A tryptophan sat on a β-strand in the middle of our site, with leucine-rich helices nearby. It belonged to the target, the putative molybdenum transport ATP-binding protein ModF from Gammaproteobacteria.

Here was the target: MSSLHISQGTFRLSDTRTLTIADLTIRAGESWAFVGTNGSGKSALARALAGELPLLKGEYQSDFTRLTRLSFEQLQKLVSDEWQRNNTDLLSPGEEDTGRTTAEIIQDEVKDPARCQRLAERFGITALLNRRFKYLSTGETRKTLLCQALMSEPELLILDEPFDGLDVQSRAQLAALLESLNQQGYTLVLVP

And here was our starting minibinder, 64 residues long: QIKIRSKKYLSEEELEKKAKELIKEFKKEYGDYFKNIRILAFLSDDDDDDGDFYIFIKYEYINN

Predicted structure:
């Protein structure tokens, strides 16, 4: 059974700041939420768990073979990049804007049309697969990014600010999808 | 157990109070979306007064 263990882990946040996690064990199939005040460095905690920060002292050990972190920053950058790629001053009158489709975004790292189709069906976005990603709602974008992350079949999924920017209905839909992932045996860490 | 190093010495009572406030805010903000969960444990740490306080909540889905 896979686990992630931190023992007296001191991680570098900046030249002058560190974060210490005294004792934390996350086991396969568990669900965790990291809750703190706004501006409290929650993204730093998510990054430390993902092994993305330099470890200065203590221990960080994970035998999760695949760990994926999705961040609000990554989502915003992806949407912005898709708009920039297709908003040139040189578009001719009548020329269609040619951003990437939802299916192309889902398959950015793993090219498997059958898996992409199955995930889209599970997440209720099959009708969106041939639409331009940049025109999707925030909720549809979030589901698309989750499908993209799941293409690599991660054992541990860390979601940084997963509900931010979502309306009530989209938050409820996301919560139901997270419950479904837990039932399938995913290990989930939320940093709301 | 999660600890974020603090320059101030908060009592166990004060830490528990802050943790309960964060759990209450989490349930207020997300309770309608996470209505089938049971909180199994929480871990909190001593922190400084600049407003940096965290808890780590382990939970399970009741009907799993």
């Amino acid at each position: 059974m896979s686990s992630l263990h931190i023992s007296q882990g001191t991680f570098r946040l900046s030249d002058t700041r560190t974060l210490t996690i005294a004792d934390l064990t996350i086991r396969a199939g568990e669900s965790w939420a990291f809750v703190g005040t706004n501006g409290s460095g929650k993204s730093a905690l998510a990054r430390a768990l993902a092994g993305e920060l330099p470890l200065l002292k203590g221990e960080y050990q994970s035998d999760f073979t695949r760990l994926t972190r999705l961040s609000f920053e990554q989502l915003q950058k992806l949407v912005s990049d898709e708009w920039q790629r297709n908003n040139t001053d040189l578009l001719s009158p009548g020329e269609e804007d040619t951003g990437r489709t939802t299916a192309e975004i889902i398959q950015d790292e793993v090219k498997d049309p059958a898996r992409c189709q199955r995930l889209a069906e599970r997440f209720g976005i099959t009708a969106l697969l041939n639409r331009r990603f940049k025109y999707l709602s925030t909720g549809e974008t979030r589901k698309t990014l989750l499908c993209q992350a799941l293409m690599s079949e991660p054992e541990l999924l860390i979601l940084d600010e997963p509900f931010d920017g979502l309306d009530v209905q989209s938050r409820a839909q996301l919560a139901a999808l997270l419950e479904s992932l837990n039932q399938q045996g995913y290990t989930l860490v939320l940093v709301p | 157990q999660i600890k974020i190093r603090s320059k101030k010495y908060l009592s166990e009572e004060e830490l528990e109070k802050k943790a309960k406030e964060l759990i209450k805010e989490f349930k207020k903000e997300y309770g309608d979306y996470f209505k089938n969960i049971r909180i199994l444990a929480f871990l909190s740490d001593d922190d400084d007064d600049d407003g940096d306080f965290y808890i780590f909540i382990k939970y399970e889905y009741i009907n799993n």

Every structure and every change in binding came from computation, not measurement. Each design was built on the best so far, which I'll call the baseline.

## Design 1

We began with F34Y+K58L. Binder Phe34 had touched target Phe163 and Leu190, while Lys58 had met target Trp32 and salt-bridged Glu30. Against the starting baseline, the predicted binding outcome was a wash. The pose shifted, Tyr34 traded target Phe163 for Glu179, and Leu58 had no steady partner. Neither substitution was kept.

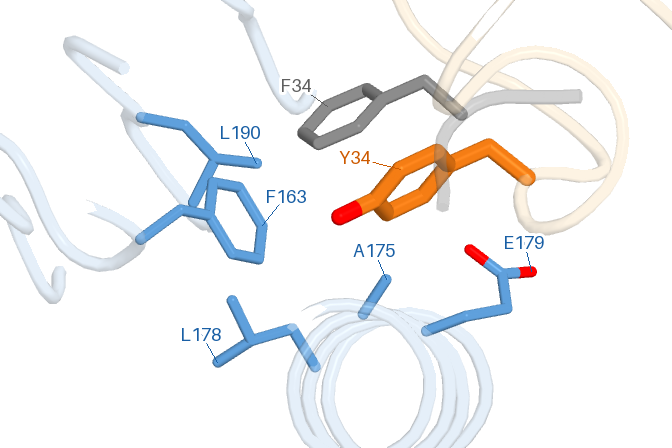
F34Y near target Phe163, Glu179 and Leu190, old binder overlaid on the new pose, with the old side chain gray, the new orange and target residues blue. Only one of the repeated predictions is pictured each time, with dashes for its possible hydrogen bonds; the description keeps to bonds found in a majority of the models.

## Design 2

In L40E+S44L+Y61F, only Tyr61 had held steady contacts, with target Glu179 and Asn182. Bearing these substitutions, the binder was predicted to bind more strongly, and became the baseline. Phe61 added target Leu178 and Leu188, and Glu40 reached target Trp32. Shedding the hydroxyl plausibly suited those leucines, though no substitution was tested alone.

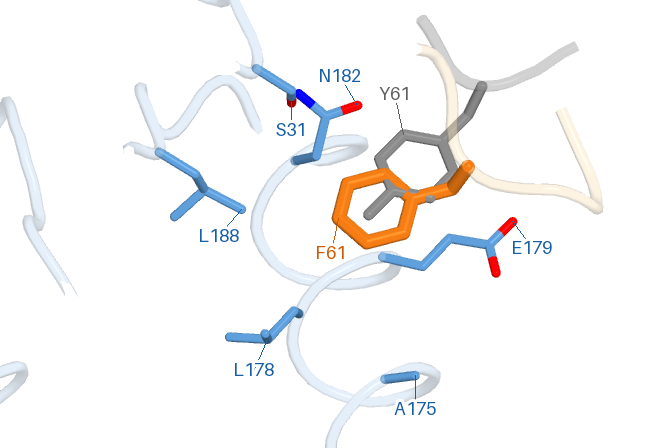
Y61F among target Leu178, Glu179, Asn182 and Leu188.

## Design 3

Next came Y33L+E40Y+L43I. On the target, Tyr33 had touched Arg171, Ala172 and Ala175; Glu40, Trp32; and Leu43, Leu19 and Leu45. The modelled complex seemed more loosely bound. Leu33 exchanged target Ala172 for Phe163, Ile43 moved to target Ile21, and backbone hydrogen bonds to target Ser31 and Glu179 disappeared, possibly explaining the loss.

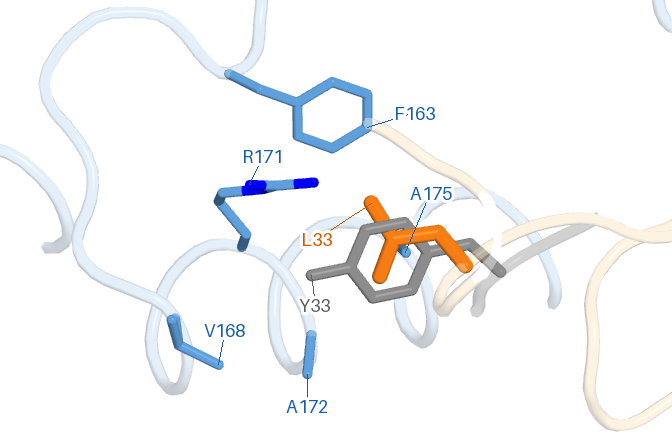
Y33L beside target Phe163, Arg171, Ala172 and Ala175.

## Design 4

F53I+Y59F changed two aromatics whose backbones had bonded to target Thr37 and Ser31, respectively. The target was predicted to be engaged about as well as by the baseline, which stayed. Both bonds survived, and Phe59 still lay against target Trp32, Ala33 and Leu190, suggesting the hydroxyl was dispensable.

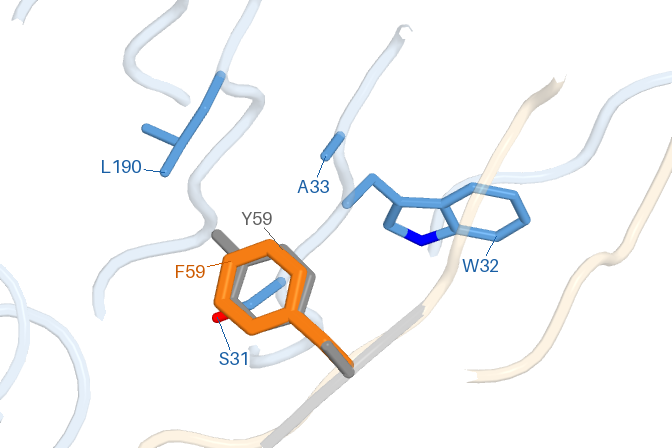
Y59F with target Ser31, Trp32, Ala33 and Leu190.

## Design 5

Y33E+F56D replaced Tyr33, from the target's Arg171 helix, and Phe56, which had nestled among target Leu24, Trp32, Phe34 and Leu45. The computed outcome was a loss. In an altered pose, Glu33 retained only target Ala175, and Asp56 just grazed target Ala22. Carboxylates probably made poor replacements for rings on largely nonpolar surfaces.

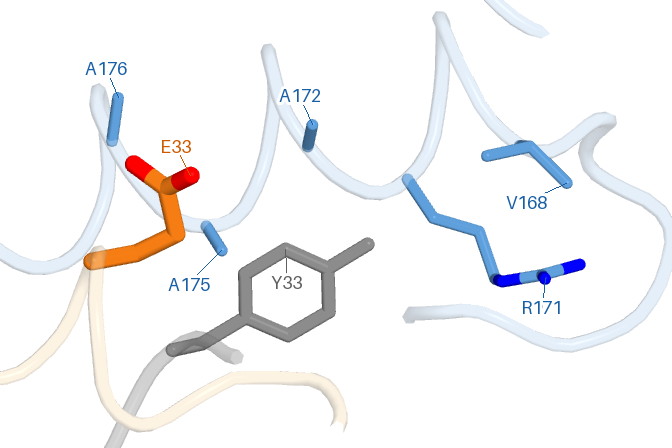
Y33E near target Arg171, Ala172 and Ala175.

## Design 6

Before F26M+D45E, binder Phe26 had covered target Ala33, Val35 and Pro192, and Asp45 had salt-bridged target Arg17. This binder was predicted to bind far less strongly. It could not be placed reliably, so contacts offered no explanation, and either substitution could have been responsible.

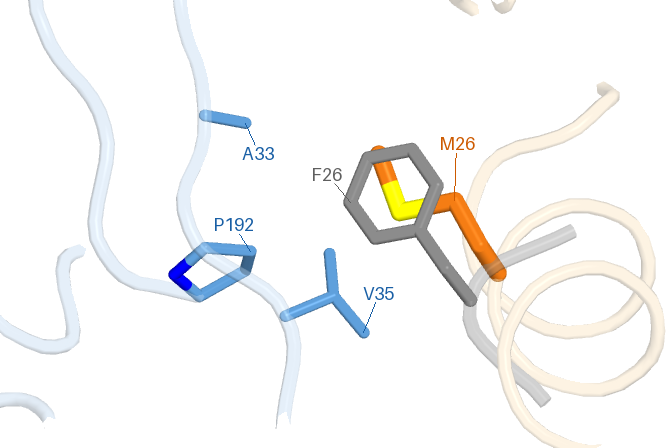
F26M with target Ala33, Val35 and Pro192.

## Design 7

L43A+I57L altered both binder strands. Leu43 had touched target Leu19 and Leu45, and Ile57 had paired with target Ala33. The modelled complex seemed more tightly bound, giving us a new baseline. Ala43 met target Ile21, while Leu57 kept its backbone bond and leaned on target Val35. Binder Phe42 and Leu44 gained backbone bonds to target Ala22 and Thr20. Perhaps the smaller alanine let the strands close together, but the credit belonged to the pair.

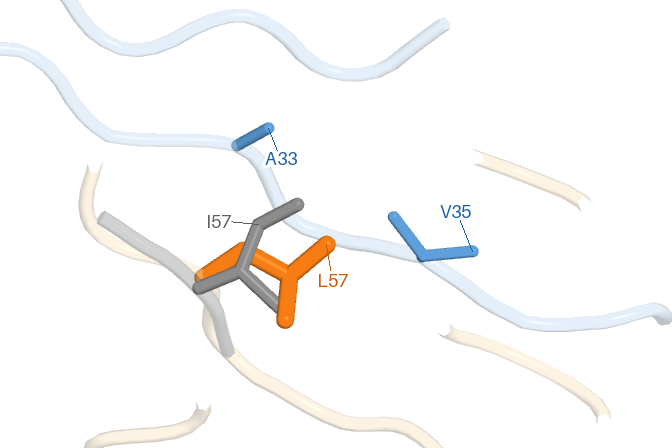
I57L beside target Ala33 and Val35.

## Design 8

Then came L22A+F56Y. Binder Leu22 had rested on target Val35 and Gly36, and Phe56's pocket now included target Ile21 and Leu49. Predicted engagement was far worse than the baseline's. Ala22 hardly reached target Val35, Tyr56 lost target Leu49, and the backbone bond to target Ala22 vanished. Lost packing, a buried hydroxyl, or both may have been costly.

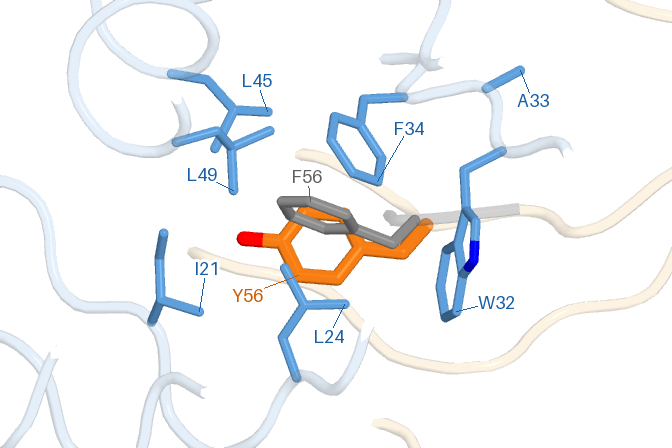
F56Y among target Ile21, Leu24, Trp32, Phe34, Leu45 and Leu49.

## Design 9

In F53I+K58L, Phe53 had only brushed target Val35 and Gly36, whereas Lys58 had salt-bridged target Glu30. The predicted outcome was a wash, and the baseline stood. Leu58 still touched target Glu30 and Trp32, so contact there apparently mattered more than charge.

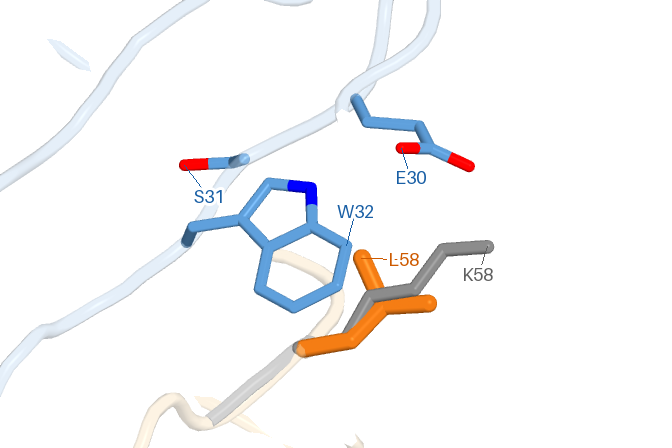
K58L beside target Glu30, Ser31 and Trp32.

## Design 10

F56S+Y59F+N63S changed the binder's pocket residue Phe56, along with Tyr59, paired with target Ser31, and Asn63, bonded to target Glu179. The binder was expected to bind less strongly. Its pose changed, and none of the new residues held a steady contact. Since Y59F had been tolerated earlier, emptying the hydrophobic pocket was a likely, though unisolated, cause.

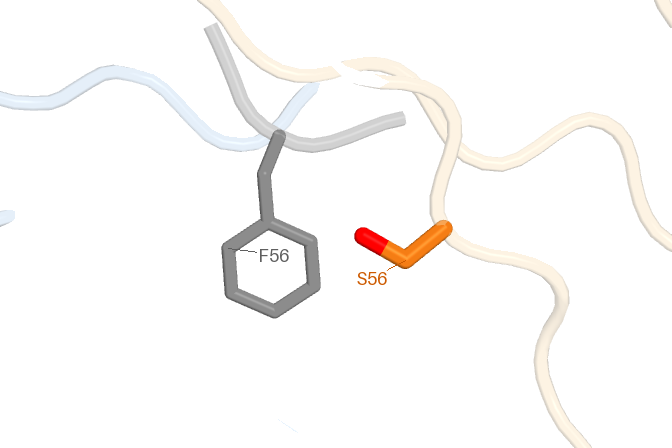
F56S, old binder overlaid on the new pose, with no target residue near enough to draw.

## Design 11

F53I+K58L+Y59F combined familiar substitutions, at positions facing target Val35, Glu30 and Ser31, respectively. The modelled complex seemed about as tightly bound, so the baseline remained. Leu58 stayed against target Trp32, and Phe59 kept its backbone bond and added target Leu190. Charge and hydroxyl looked expendable even together.

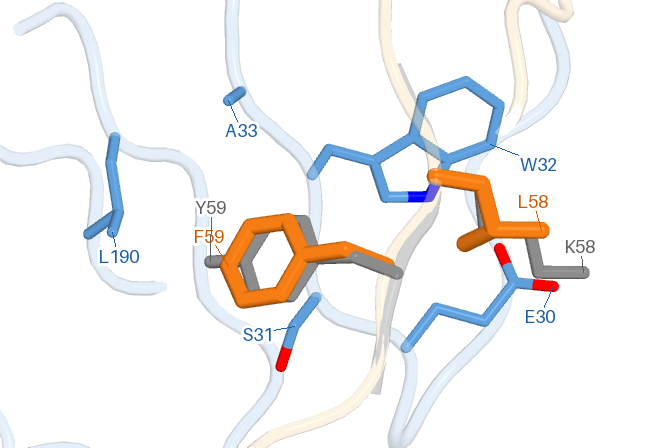
Y59F and K58L with target Glu30, Ser31, Trp32 and Leu190.

## Design 12

F53D+Y54M replaced the lightly engaged Phe53 and its neighbour Tyr54, which had lain along the target's Gly36 loop and hydrogen-bonded to Asn38's backbone. The target was predicted to be engaged far worse. Met54 shifted toward target Lys42 and Leu45 without that bond, while Asp53 remained peripheral. Losing tyrosine's fit may have hurt, as may aspartate's poor strand propensity.

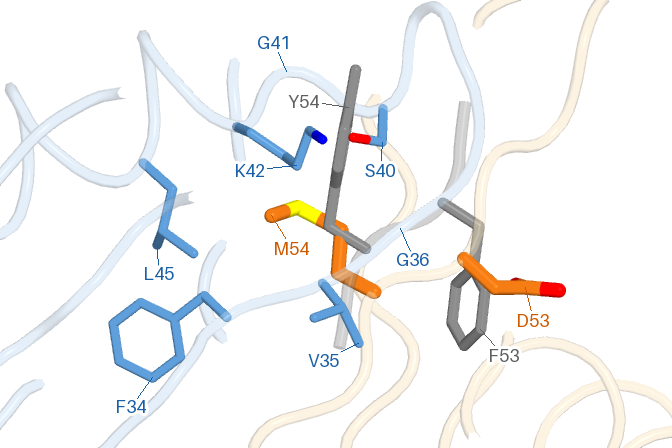
Y54M and F53D near target Val35, Gly36, Gly41, Lys42 and Leu45.

## Design 13

In R5L+L57Q, Arg5 had lacked a steady partner, while Leu57 had paired with target Ala33 and touched Val35. The computed outcome was a large loss. The binder sat differently, with neither new residue making lasting contact. A polar amide probably suited this nonpolar stretch badly, although R5L could have contributed.

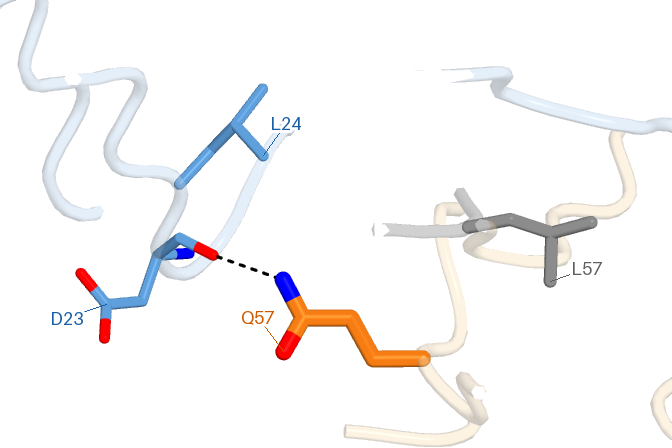
L57Q near target Asp23 and Leu24, old binder overlaid on the new pose.

## Design 14

Before E25D+Y33E+A41L, Glu25 had made no steady contact, Tyr33 had lain on the target's Arg171 helix, and Ala41 had touched target Leu24. The binder was predicted to bind far more weakly. No trustworthy pose emerged, so lost ring packing or crowding at position 41 remained guesses.

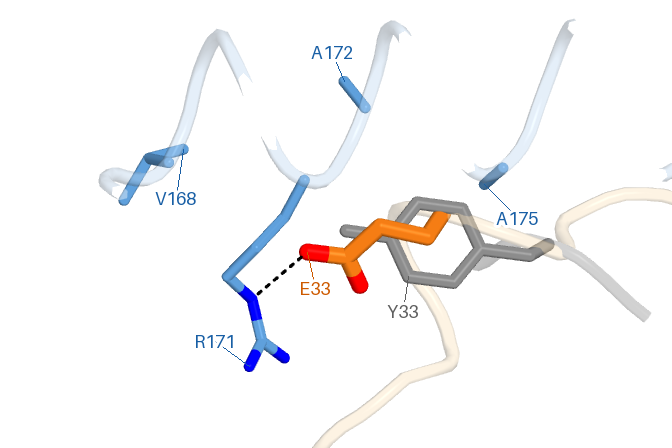
Y33E with target Val168, Arg171, Ala172 and Ala175.

## Design 15

F26V+F42L replaced Phe26, over target Ala33, Val35 and Pro192, and Phe42, paired with target Ala22. The modelled complex seemed more loosely bound. Leu42 preserved the backbone bond, but Val26 reached only target Val35, suggesting that valine was too small to span the patch.

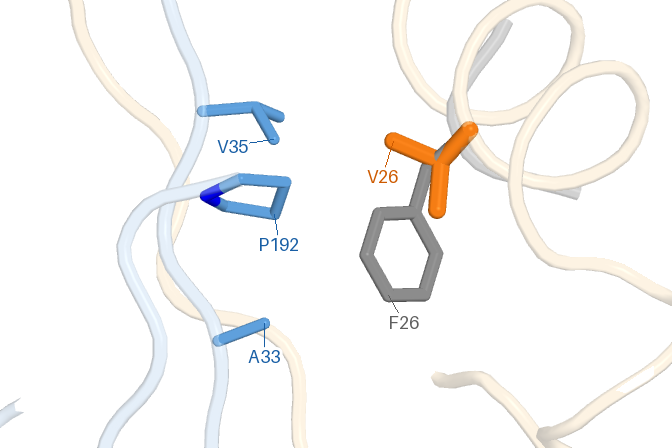
F26V facing target Ala33, Val35 and Pro192.

## Design 16

In Y30F+L44S, Tyr30 had touched target Phe163, Arg171 and Pro192, and Leu44 had paired with target Thr20. Predicted engagement roughly matched the baseline, which stayed. Phe30 retained target Phe163 and Pro192, and Ser44 kept the pairing. The ring at 30 and the backbone at 44 apparently sufficed.

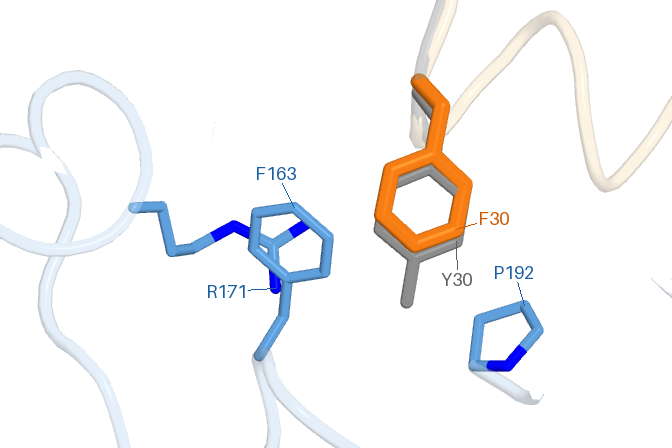
Y30F beside target Phe163, Arg171 and Pro192.

## Design 17

Y30R+A41P changed that same tyrosine and Ala41, which had touched target Leu24. The predicted outcome was a large loss, with no dependable pose to interpret. Arginine might have been repelled by target Arg171, and proline might have distorted the binder's strand.

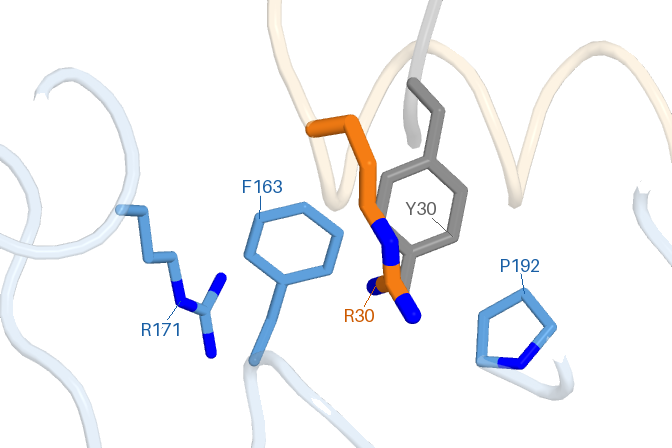
Y30R with target Phe163, Arg171 and Pro192.

## Design 18

Y30D+E40Q replaced Tyr30, beside target Phe163 and Pro192, and Glu40, against target Trp32. The binder was expected to bind far less strongly. Gln40 kept its contact. Asp30 salt-bridged target Arg171 but lost Pro192, and binder Glu29 gave up its own bridge to that arginine. The new charge pair seemingly could not replace a ring.

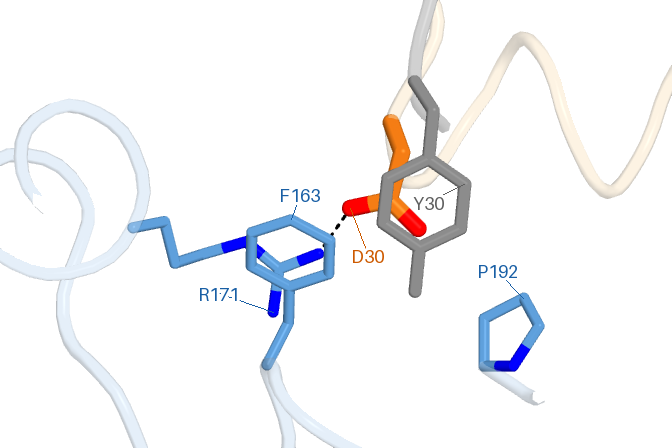
Y30D near target Phe163, Arg171 and Pro192.

## What the predictions favored

The best was design 7, carrying L40E+L43A+S44L+I57L+Y61F, with a confidently modelled interface and far better predicted binding than the start.

Its sequence was: QIKIRSKKYLSEEELEKKAKELIKEFKKEYGDYFKNIRIEAFALDDDDDDGDFYIFLKYEFINN

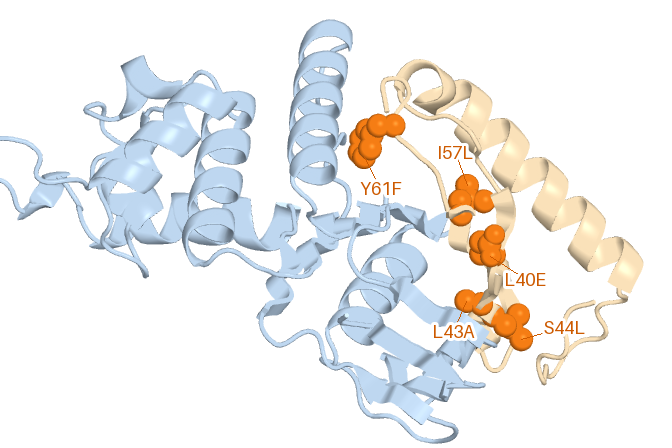
The final complex, target pale blue and binder pale orange, with side chains that differ from the start as orange spheres.

So what did this target want? The predictions favored binder strands pairing with two target stretches, Thr18 to Ala22 and Ser31 to Val35. Along the binder's strands, they favored small alanines at 41 and 43, tyrosine at 54, phenylalanine at 56 in the pocket beside target Trp32, and leucine at 57. They also favored aromatic rings at binder helix positions 26, 30 and 33, and phenylalanine at 61 against target Leu178 and Leu188. Because substitutions came in groups, these individual preferences remained inferences.

Binder positions 44, 58 and 59 tolerated some change. The things to avoid were shrinking the residues at 22 and 26, putting charges at 30 or 33, adding bulk or proline at 41, and bringing polar groups to 56 or 57.